# Reading a nanobody interface on ClpS

The binder covers a patch of ClpS made of one face of a helix, the strands beside it and the tail of the chain. The target is the ATP-dependent Clp protease adaptor protein ClpS from Marinilabiliaceae, and the binder is a nanobody. All structures and binding effects here come from computation, not experiment.

Target sequence: MASYDKKDKKRRQDSENGHDHVLILHNDDVNTFDNVIDALVTFCDHDNIQAEQCATLAHYLGSCEIKRGTLPDLLEIHKMLTAQSLKVSIHQLIGP

Starting nanobody: EVQLVESGGGLVQAGGSLRLSCVASGITLSKNTIAWYRQPPGNERDWVATILDDYSVEADSVKGRFTVSRDNAKNTLYLQMNSLEPEDTATYYCWDYNTRIWGQGTLVTVSS

Backbone model:
Amino acid sequence: MASYDKKDKKRRQDSENGHDHVLILHNDDVNTFDNVIDALVTFCDHDNIQAEQCATLAHYLGSCEIKRGTLPDLLEIHKMLTAQSLKVSIHQLIGP
Amino acid sequence: EVQLVESGGGLVQAGGSLRLSCVASGITLSKNTIAWYRQPPGNERDWVATILDDYSVEADSVKGRFTVSRDNAKNTLYLQMNSLEPEDTATYYCWDYNTRIWGQGTLVTVSS
């Protein structure tokens, strides 16, 4: 599902503080499948199979979880995906 | 010593507005990821909004009604709350992700 990309500080970005957030991709009428897949690979660390599955789920089910992380990390990704005209939202999974 | 102090809470009628402040000392807010959380009575702390640099994201439940801003000269984070609803009643906290410090909280009560 989501790739686990860094252990670099492990220590604090993580569930040790009791907080996790998730980034959700929503279906839109603007982007092609290829554009969505490319954005997910580029900004969310998906491989092509994962990105295609997420784009397909967003299309048919309305939304798909695309990445979990800390708010600082997801805020940056939210900014980048929004700049690509993708519809994304951030939701809390666990509080700190 | 690092400290975050919230203020501006109080009793307000539904549909009203309040502006909360979070004053920081011992850190420079402009370099940190700062978030507003709230704890409704009897519930856990819920994320409200986050700002980093000039980019902010709000939780869906407050989007369009709450705005986060920052005054770097005063080292202060603000939460402008408009169109308040009774469900917004909570103790509001600011949280700094870099230092992992909470403020003491400020109570907002929204009456019908």
């Amino acid at each position: 599902m989501a790739s686990y990309d860094k252990k670099d500080k492990k220590r604090r970005q993580d569930s040790e503080n009791g907080h996790d957030h998730v980034l959700i991709l929503h279906n839109d009428d603007v982007n092609t499948f290829d554009n969505v897949i490319d954005a997910l690979v580029t900004f969310c660390d998906h491989d092509n199979i994962q990105a295609e599955q997420c784009a397909t789920l967003a299309h048919y089910l309305g939304s798909c979880e695309i990445k979990r992380g800390t708010l600082p990390d997801l805020l940056e990704i939210h900014k980048m995906l929004t700049a690509q005209s993708l519809k994304v939202s951030i939701h809390q999974l666990i509080g700190p | 010593e690092v400290q975050l102090v919230e203020s501006g809470g109080g009793l307000v009628q539904a549909g009203g507005s309040l502006r909360l402040s979070c004053v920081a000392s011992g850190i420079t807010l402009s370099k940190n990821t700062i978030a507003w959380y709230r704890q409704p009575p009897g519930n856990e702390r819920d994320w409200v909004a986050t700002i980093l640099d000039d980019y902010s994201v709000e939780a869906d439940s407050v989007k369009g009604r709450f705005t986060v801003s920052r005054d770097n000269a005063k080292n202060t984070l603000y939460l402008q709350m408009n169109s308040l609803e009774p469900e917004d009643t909570a103790t509001y906290y600011c949280w700094d992700y870099n230092t992992r410090i909470w403020g003491q909280g400020t109570l907002v009560t929204v009456s019908s």

Residues are numbered sequentially along each chain, not by an antibody scheme. Each candidate carries mutations in the nanobody and is compared with the parent, the best design up to that point.

## 1. Leu52Tyr

Leu52, in CDR2, only grazes the target's Pro72, Leu75 and Glu76. What does a tyrosine do here?

Prediction: Binding drops sharply, and no reliable pose emerges. The ring may be hard to accommodate among this parent's side chains, though the old contacts are too light to explain the loss.

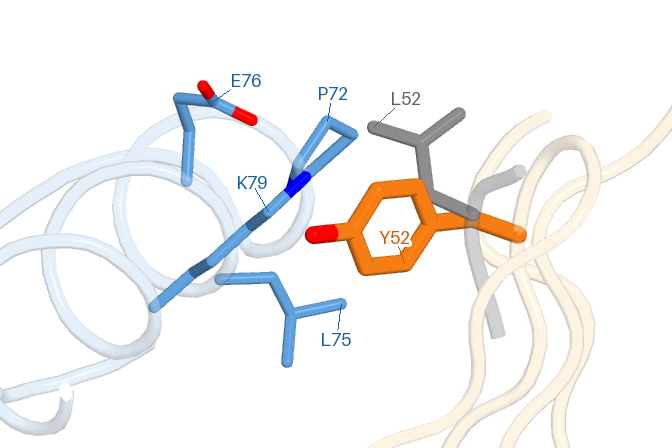
Leu52Tyr beside target Pro72, Leu75, Glu76 and Lys79, with the old side chain gray, the new one orange and target residues blue. The close-ups each come from a single predicted structure, whose polar contacts are dashed; the description keeps to bonds found in a majority of the models.

## 2. Thr33Leu

Thr33, in CDR1, rests against the target's Pro72. How does a longer, nonpolar side chain fare?

Prediction: Leucine greatly diminishes binding and leaves the pose uncertain. Its forked end may be the wrong shape for the space beside the proline.

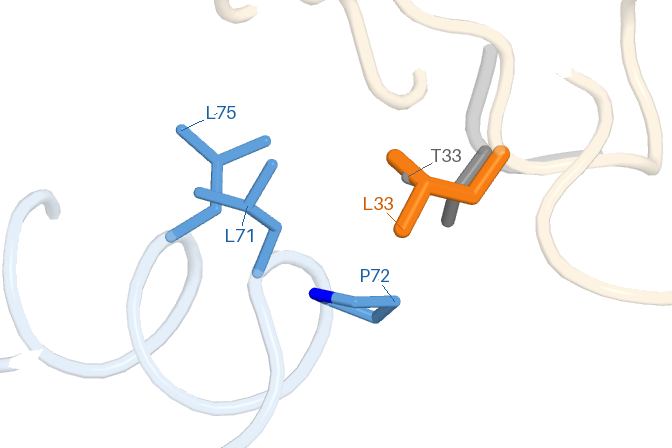
Thr33Leu overlaid on the parent's pose, near target Leu71, Pro72 and Leu75.

## 3. Tyr97Pro

Tyr97, in CDR3, lies against the target's His19, Leu71 and Pro72. What happens with proline?

Prediction: Binding is much weaker, with no dependable placement. Proline has little reach and restricts the backbone, so it probably sacrifices both packing and loop shape.

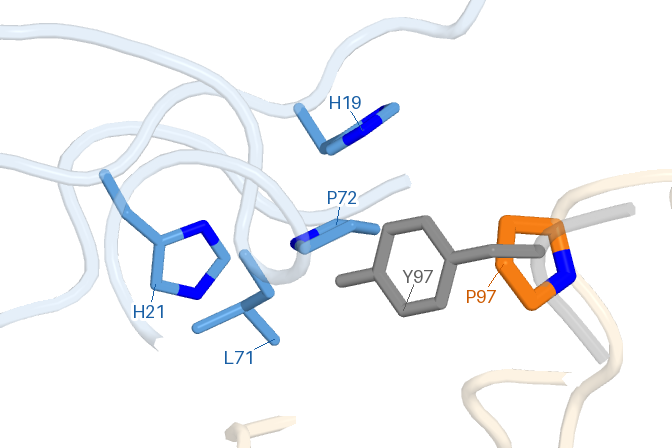
Tyr97Pro overlaid on the parent's pose, near target His19, His21, Leu71 and Pro72.

## 4. Thr33Ala

What if Thr33, which touches the target's Pro72, is trimmed to alanine?

Prediction: The mutation boosts binding. Ala33 still meets Pro72, so a methyl group apparently suffices, and it may spare the cost of burying threonine's hydroxyl. This candidate becomes the parent.

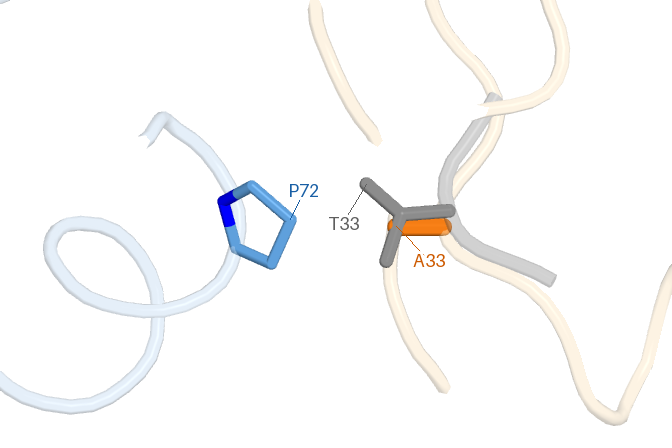
Thr33Ala beside target Pro72.

## 5. Ala33Gly

Ala33 offers the target's Pro72 just a methyl group. What follows from removing it?

Prediction: Binding falls steeply, and the nanobody has no convincing pose. Glycine likely gives up the contact while loosening the backbone.

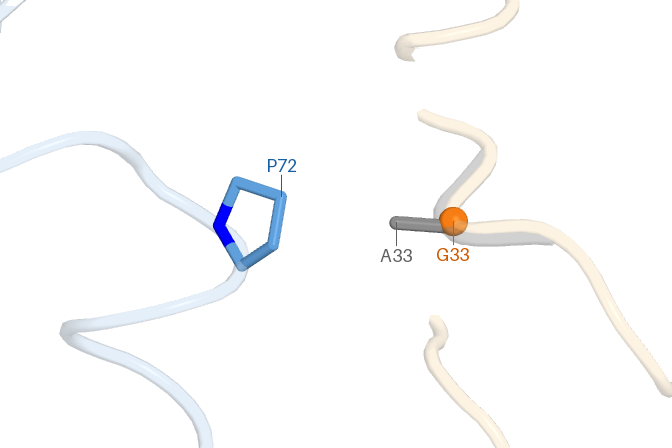
Ala33Gly overlaid on the parent's pose, beside target Pro72.

## 6. Thr50Asn, Tyr55Phe and Tyr97Phe

In CDR2, Thr50 sits against the target's Leu71 and Leu75, while Tyr55 lies along Leu75, His78 and Lys79 and hydrogen-bonds to His78. Tyr97 touches Pro72. What comes of adding an amide and removing both tyrosine hydroxyls?

Prediction: Together they diminish binding severely, and no pose can be trusted. An amide against leucines and a missing hydrogen bond are both plausible causes, but this candidate cannot separate them.

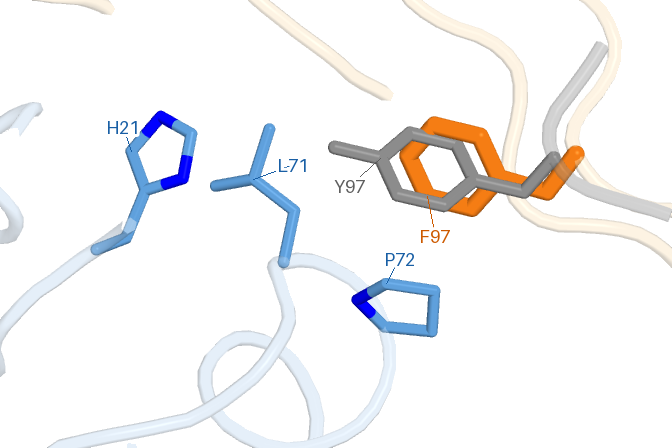
Tyr97Phe overlaid on the parent's pose, near target His21, Leu71 and Pro72.

## 7. Leu52Pro, Tyr55Arg and Val57Ile

Leu52 skims the target helix, and Tyr55 holds its Leu75, His78 and Lys79. Val57, also in CDR2, nestles against the target's Leu75, His78 and Ile90. How does the loop take these mutations?

Prediction: The candidate binds far less well and lacks a settled pose. Proline could distort the loop, arginine could repel Lys79, or isoleucine could crowd its neighbors.

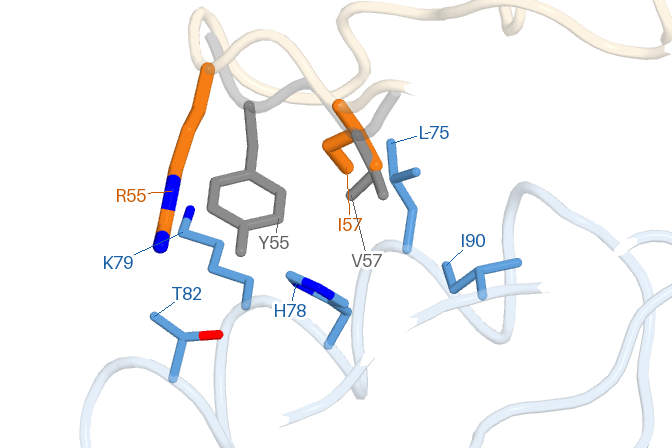
Val57Ile and Tyr55Arg overlaid on the parent's pose, near target Leu75, His78, Lys79 and Ile90.

## 8. Leu52His, Tyr55Ser and Tyr97Lys

Leu52 is at the margin of the contact, Tyr55 is bonded to the target's His78, and Tyr97 meets its Pro72. What do more polar residues do?

Prediction: Binding is diminished, and the nanobody docks differently. His52 now touches the target's Leu57 and Ser55 its Leu61, while Lys97 lies against Cys54 and Cys64 and hydrogen-bonds to the Glu65 backbone. Losing both aromatic rings may have loosened the original grip.

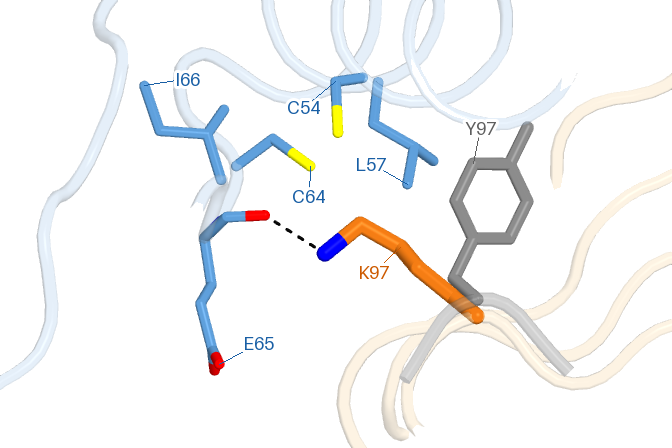
Tyr97Lys near target Cys54, Cys64 and Glu65, with the parent overlaid on the candidate's pose.

## 9. Tyr55Phe

Tyr55 packs along the target helix and hydrogen-bonds to His78. What happens when only its hydroxyl goes?

Prediction: Phenylalanine diminishes binding. The pose shifts, taking the ring to the target's Tyr60 and Leu61. The hydroxyl therefore seems to help fix the nanobody at its original site.

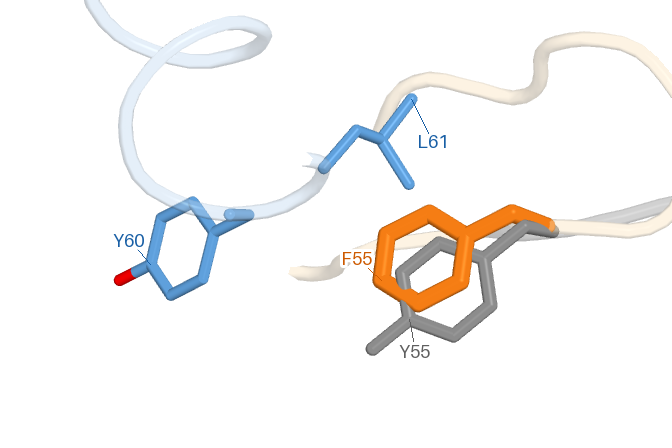
Tyr55Phe near target Tyr60 and Leu61, with the parent overlaid on the candidate's pose.

## 10. Tyr97Leu

Tyr97 leans on the target's Pro72. How does leucine compare?

Prediction: Binding weakens. The nanobody adopts another pose, with Leu97 against the target's Gln50. In this parent, a flat ring may cover the proline better than a branched chain.

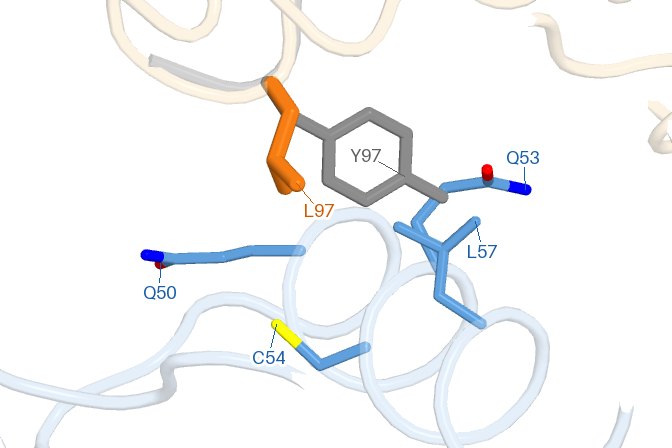
Tyr97Leu near target Gln50, Gln53, Cys54 and Leu57, with the parent overlaid on the candidate's pose.

## 11. Thr50Val

Thr50 contacts the target's Leu71 and Leu75. What is the effect of swapping its hydroxyl for a methyl?

Prediction: Valine gives binding a large boost. It touches the same leucines with nearly the same shape, so the gain probably comes from chemistry: leucine side chains cannot hydrogen-bond to a buried hydroxyl, but they suit a methyl well. Val50 joins Ala33 in the new parent.

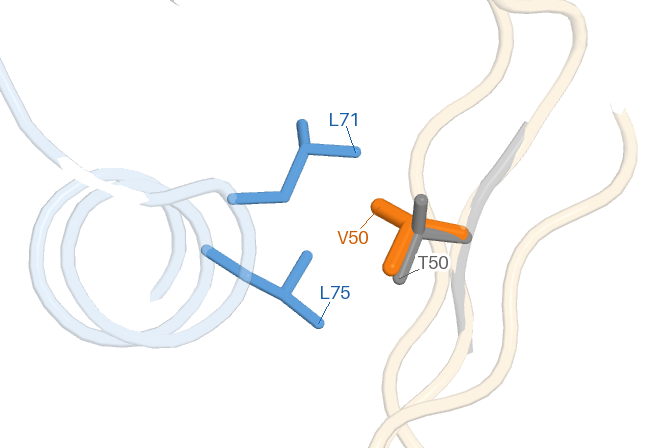
Thr50Val against target Leu71 and Leu75.

## 12. Tyr97Ile

Tyr97 still touches the target's Pro72. What does isoleucine do in its place?

Prediction: The swap diminishes binding. Ile97 reaches both Leu71 and Pro72, so the contacts offer no clear explanation.

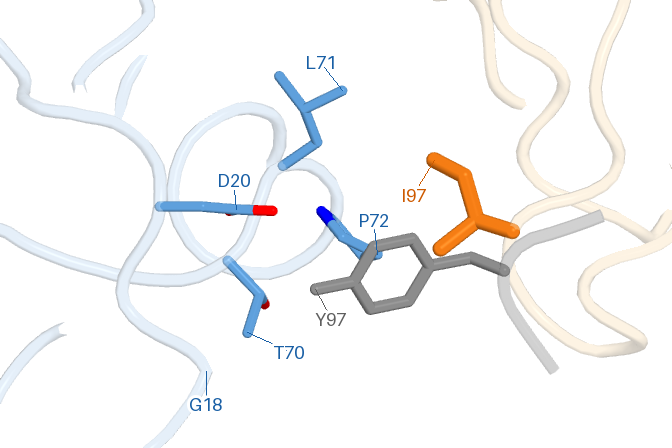
Tyr97Ile near target Thr70, Leu71 and Pro72.

## 13. Leu52Gly, Tyr55Trp and Tyr97Asp

Leu52 now rests on the target's Glu76, Tyr55 keeps its bond to His78, and Tyr97 sits on Pro72. How do glycine, a larger ring and an acid work together?

Prediction: Binding suffers heavily, with no credible pose. Tryptophan lacks tyrosine's hydroxyl, aspartate brings charge to a nonpolar spot and glycine adds flexibility. Any of these could contribute.

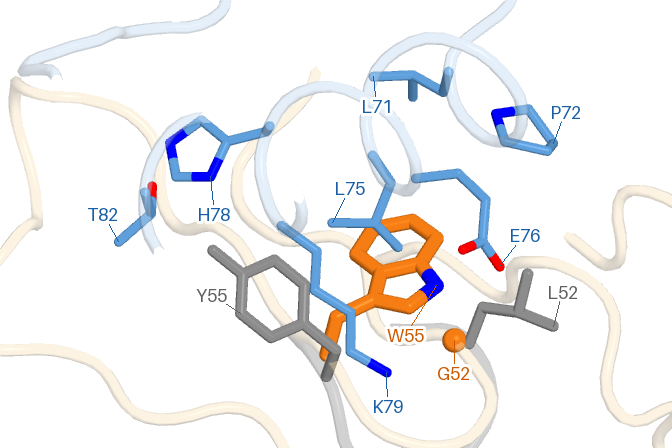
Tyr55Trp and Leu52Gly overlaid on the parent's pose, near target Leu75, Glu76, His78 and Lys79.

## 14. Ala33Leu, Ala35Tyr and Ile51Ala

Ala33 meets the target's Pro72. Ala35 in CDR1 just brushes Leu71, as Ile51 in CDR2 does Leu75. What if bulk is added to CDR1 and taken from CDR2?

Prediction: The combination strongly diminishes binding and yields no firm pose. Leu33 was unfavorable before, Tyr35 may crowd Leu71, and Ala51 may undercut the nanobody's own core.

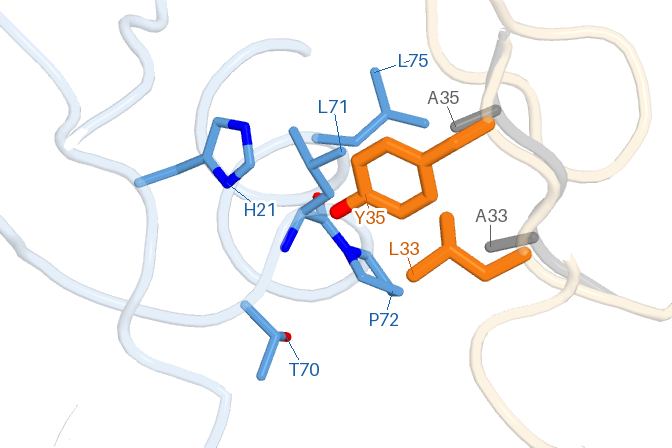
Ala33Leu and Ala35Tyr overlaid on the parent's pose, near target Leu71, Pro72 and Leu75.

## 15. Thr28Ile, Ala33Tyr and Leu52Tyr

Thr28, in CDR1, has no lasting contact with the target. Ala33 touches Pro72, and Leu52 touches Glu76. What do an isoleucine and two tyrosines bring?

Prediction: This set boosts binding and becomes the parent. Tyr33 spreads across Pro72, Leu75 and Glu76 and hydrogen-bonds to Glu76. Tyr52 only grazes Leu75 and Glu76, and Ile28 makes no steady contact.

The contacts point toward Tyr33, but no candidate isolates it. Position 33 evidently has room for a large residue of suitable shape, and Tyr52, so costly in the starting design, is acceptable in this setting.

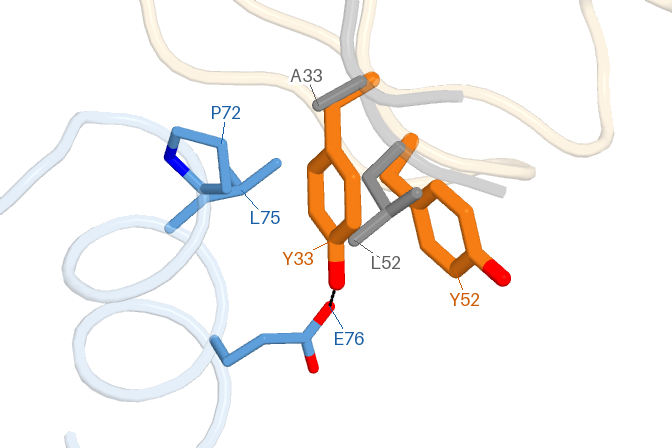
Ala33Tyr and Leu52Tyr beside target Pro72, Leu75 and Glu76.

## 16. Tyr97Ile

In this parent, Tyr97 covers the target's Leu71 and Pro72. How does isoleucine fare here?

Prediction: Binding is about the same, and the parent stays. Ile97 keeps both contacts, although Tyr33 no longer packs against Glu76. Perhaps the added ring at Pro72 makes the interface less dependent on Tyr97.

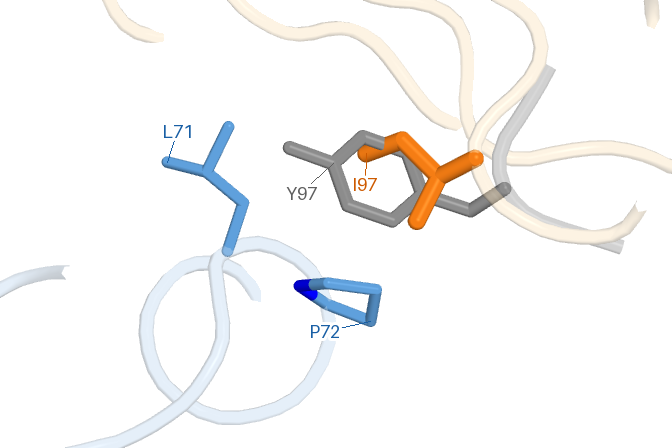
Tyr97Ile against target Leu71 and Pro72.

## 17. Arg100Lys

Arg100, in CDR3, touched the target's Asn17 in the starting design but has no steady partner in the parent. What does lysine do?

Prediction: Binding is essentially unchanged, so arginine is retained. Lysine keeps the charge and likewise finds no partner, which probably explains the indifference.

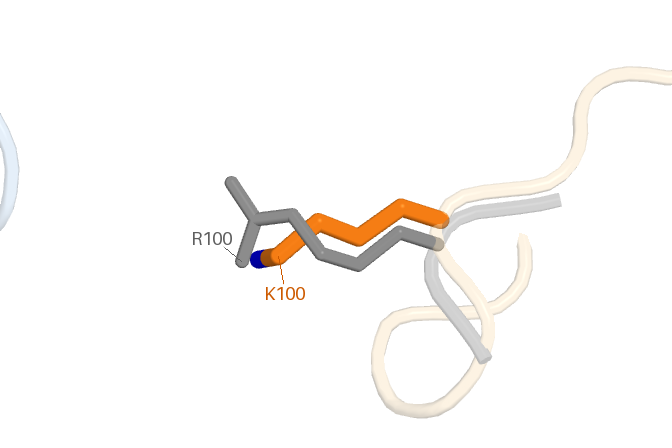
Arg100Lys, with no target residue close enough to be drawn.

## 18. Tyr55Phe

Tyr55 now hydrogen-bonds to the target's His78 and Thr82 while lying on Leu75, His78 and Lys79. What does removing its hydroxyl do in this parent?

Prediction: The mutation diminishes binding. Phe55 keeps the packing but loses the hydrogen bonds, which suggests that they contribute beyond what the ring provides.

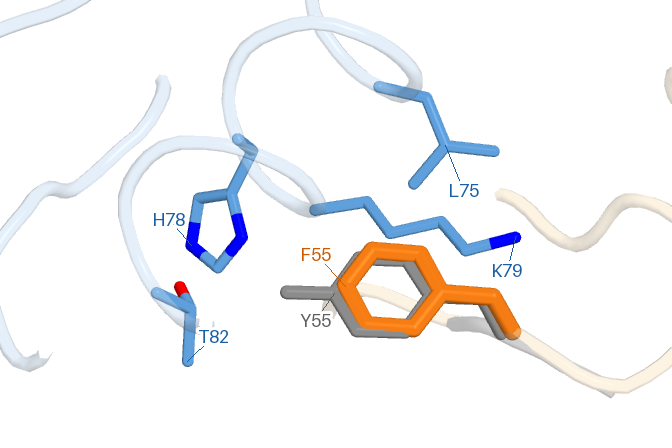
Tyr55Phe beside target Leu75, His78, Lys79 and Thr82.

## What this target wants

The best design is candidate 15, which is predicted to bind far better than the start and has a confidently modelled interface. It differs from the start by Thr28Ile, Thr33Tyr, Thr50Val and Leu52Tyr.

Final nanobody: EVQLVESGGGLVQAGGSLRLSCVASGIILSKNYIAWYRQPPGNERDWVAVIYDDYSVEADSVKGRFTVSRDNAKNTLYLQMNSLEPEDTATYYCWDYNTRIWGQGTLVTVSS

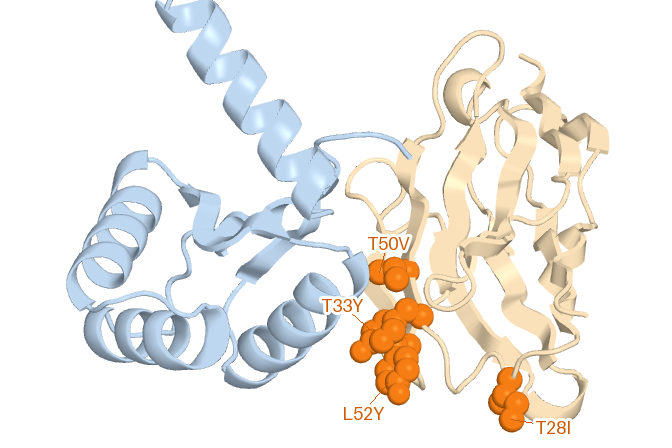
The final complex, with the target pale blue, the nanobody pale orange and side chains that differ from the start as orange spheres.

The predictions favor nonpolar packing on the target's Leu71, Pro72 and Leu75, with hydrogen bonds around the edge. On the nanobody, position 50 prefers valine to threonine, and position 55 wants tyrosine, with its hydroxyl reaching the target's His78 and Thr82. Position 33 does well with alanine or, alongside Ile28 and Tyr52, with a tyrosine that bonds to the target's Glu76. Tyrosine is the most dependable choice at 97, matched by isoleucine only in the final setting.

Val57 packs against the target's Leu75, His78 and Ile90. In the framework, Trp47 covers the target's His21, Leu71, Ile90 and Gln92 and, like Arg45, makes a backbone hydrogen bond with Gln92. Tyr37, Arg45 and Trp102 meet the target's Pro96, and Asp60 touches its His91. None of these was mutated alone, so their importance is inferred from the structure.

The predictions argue against glycine or leucine at 33, proline or leucine at 97, and losing the hydroxyl at 55. Every combination that replaced both Tyr55 and Tyr97 also fared worse. Mutations at 52 and 97 are best judged in context, since their computed effects depend on the rest of the design.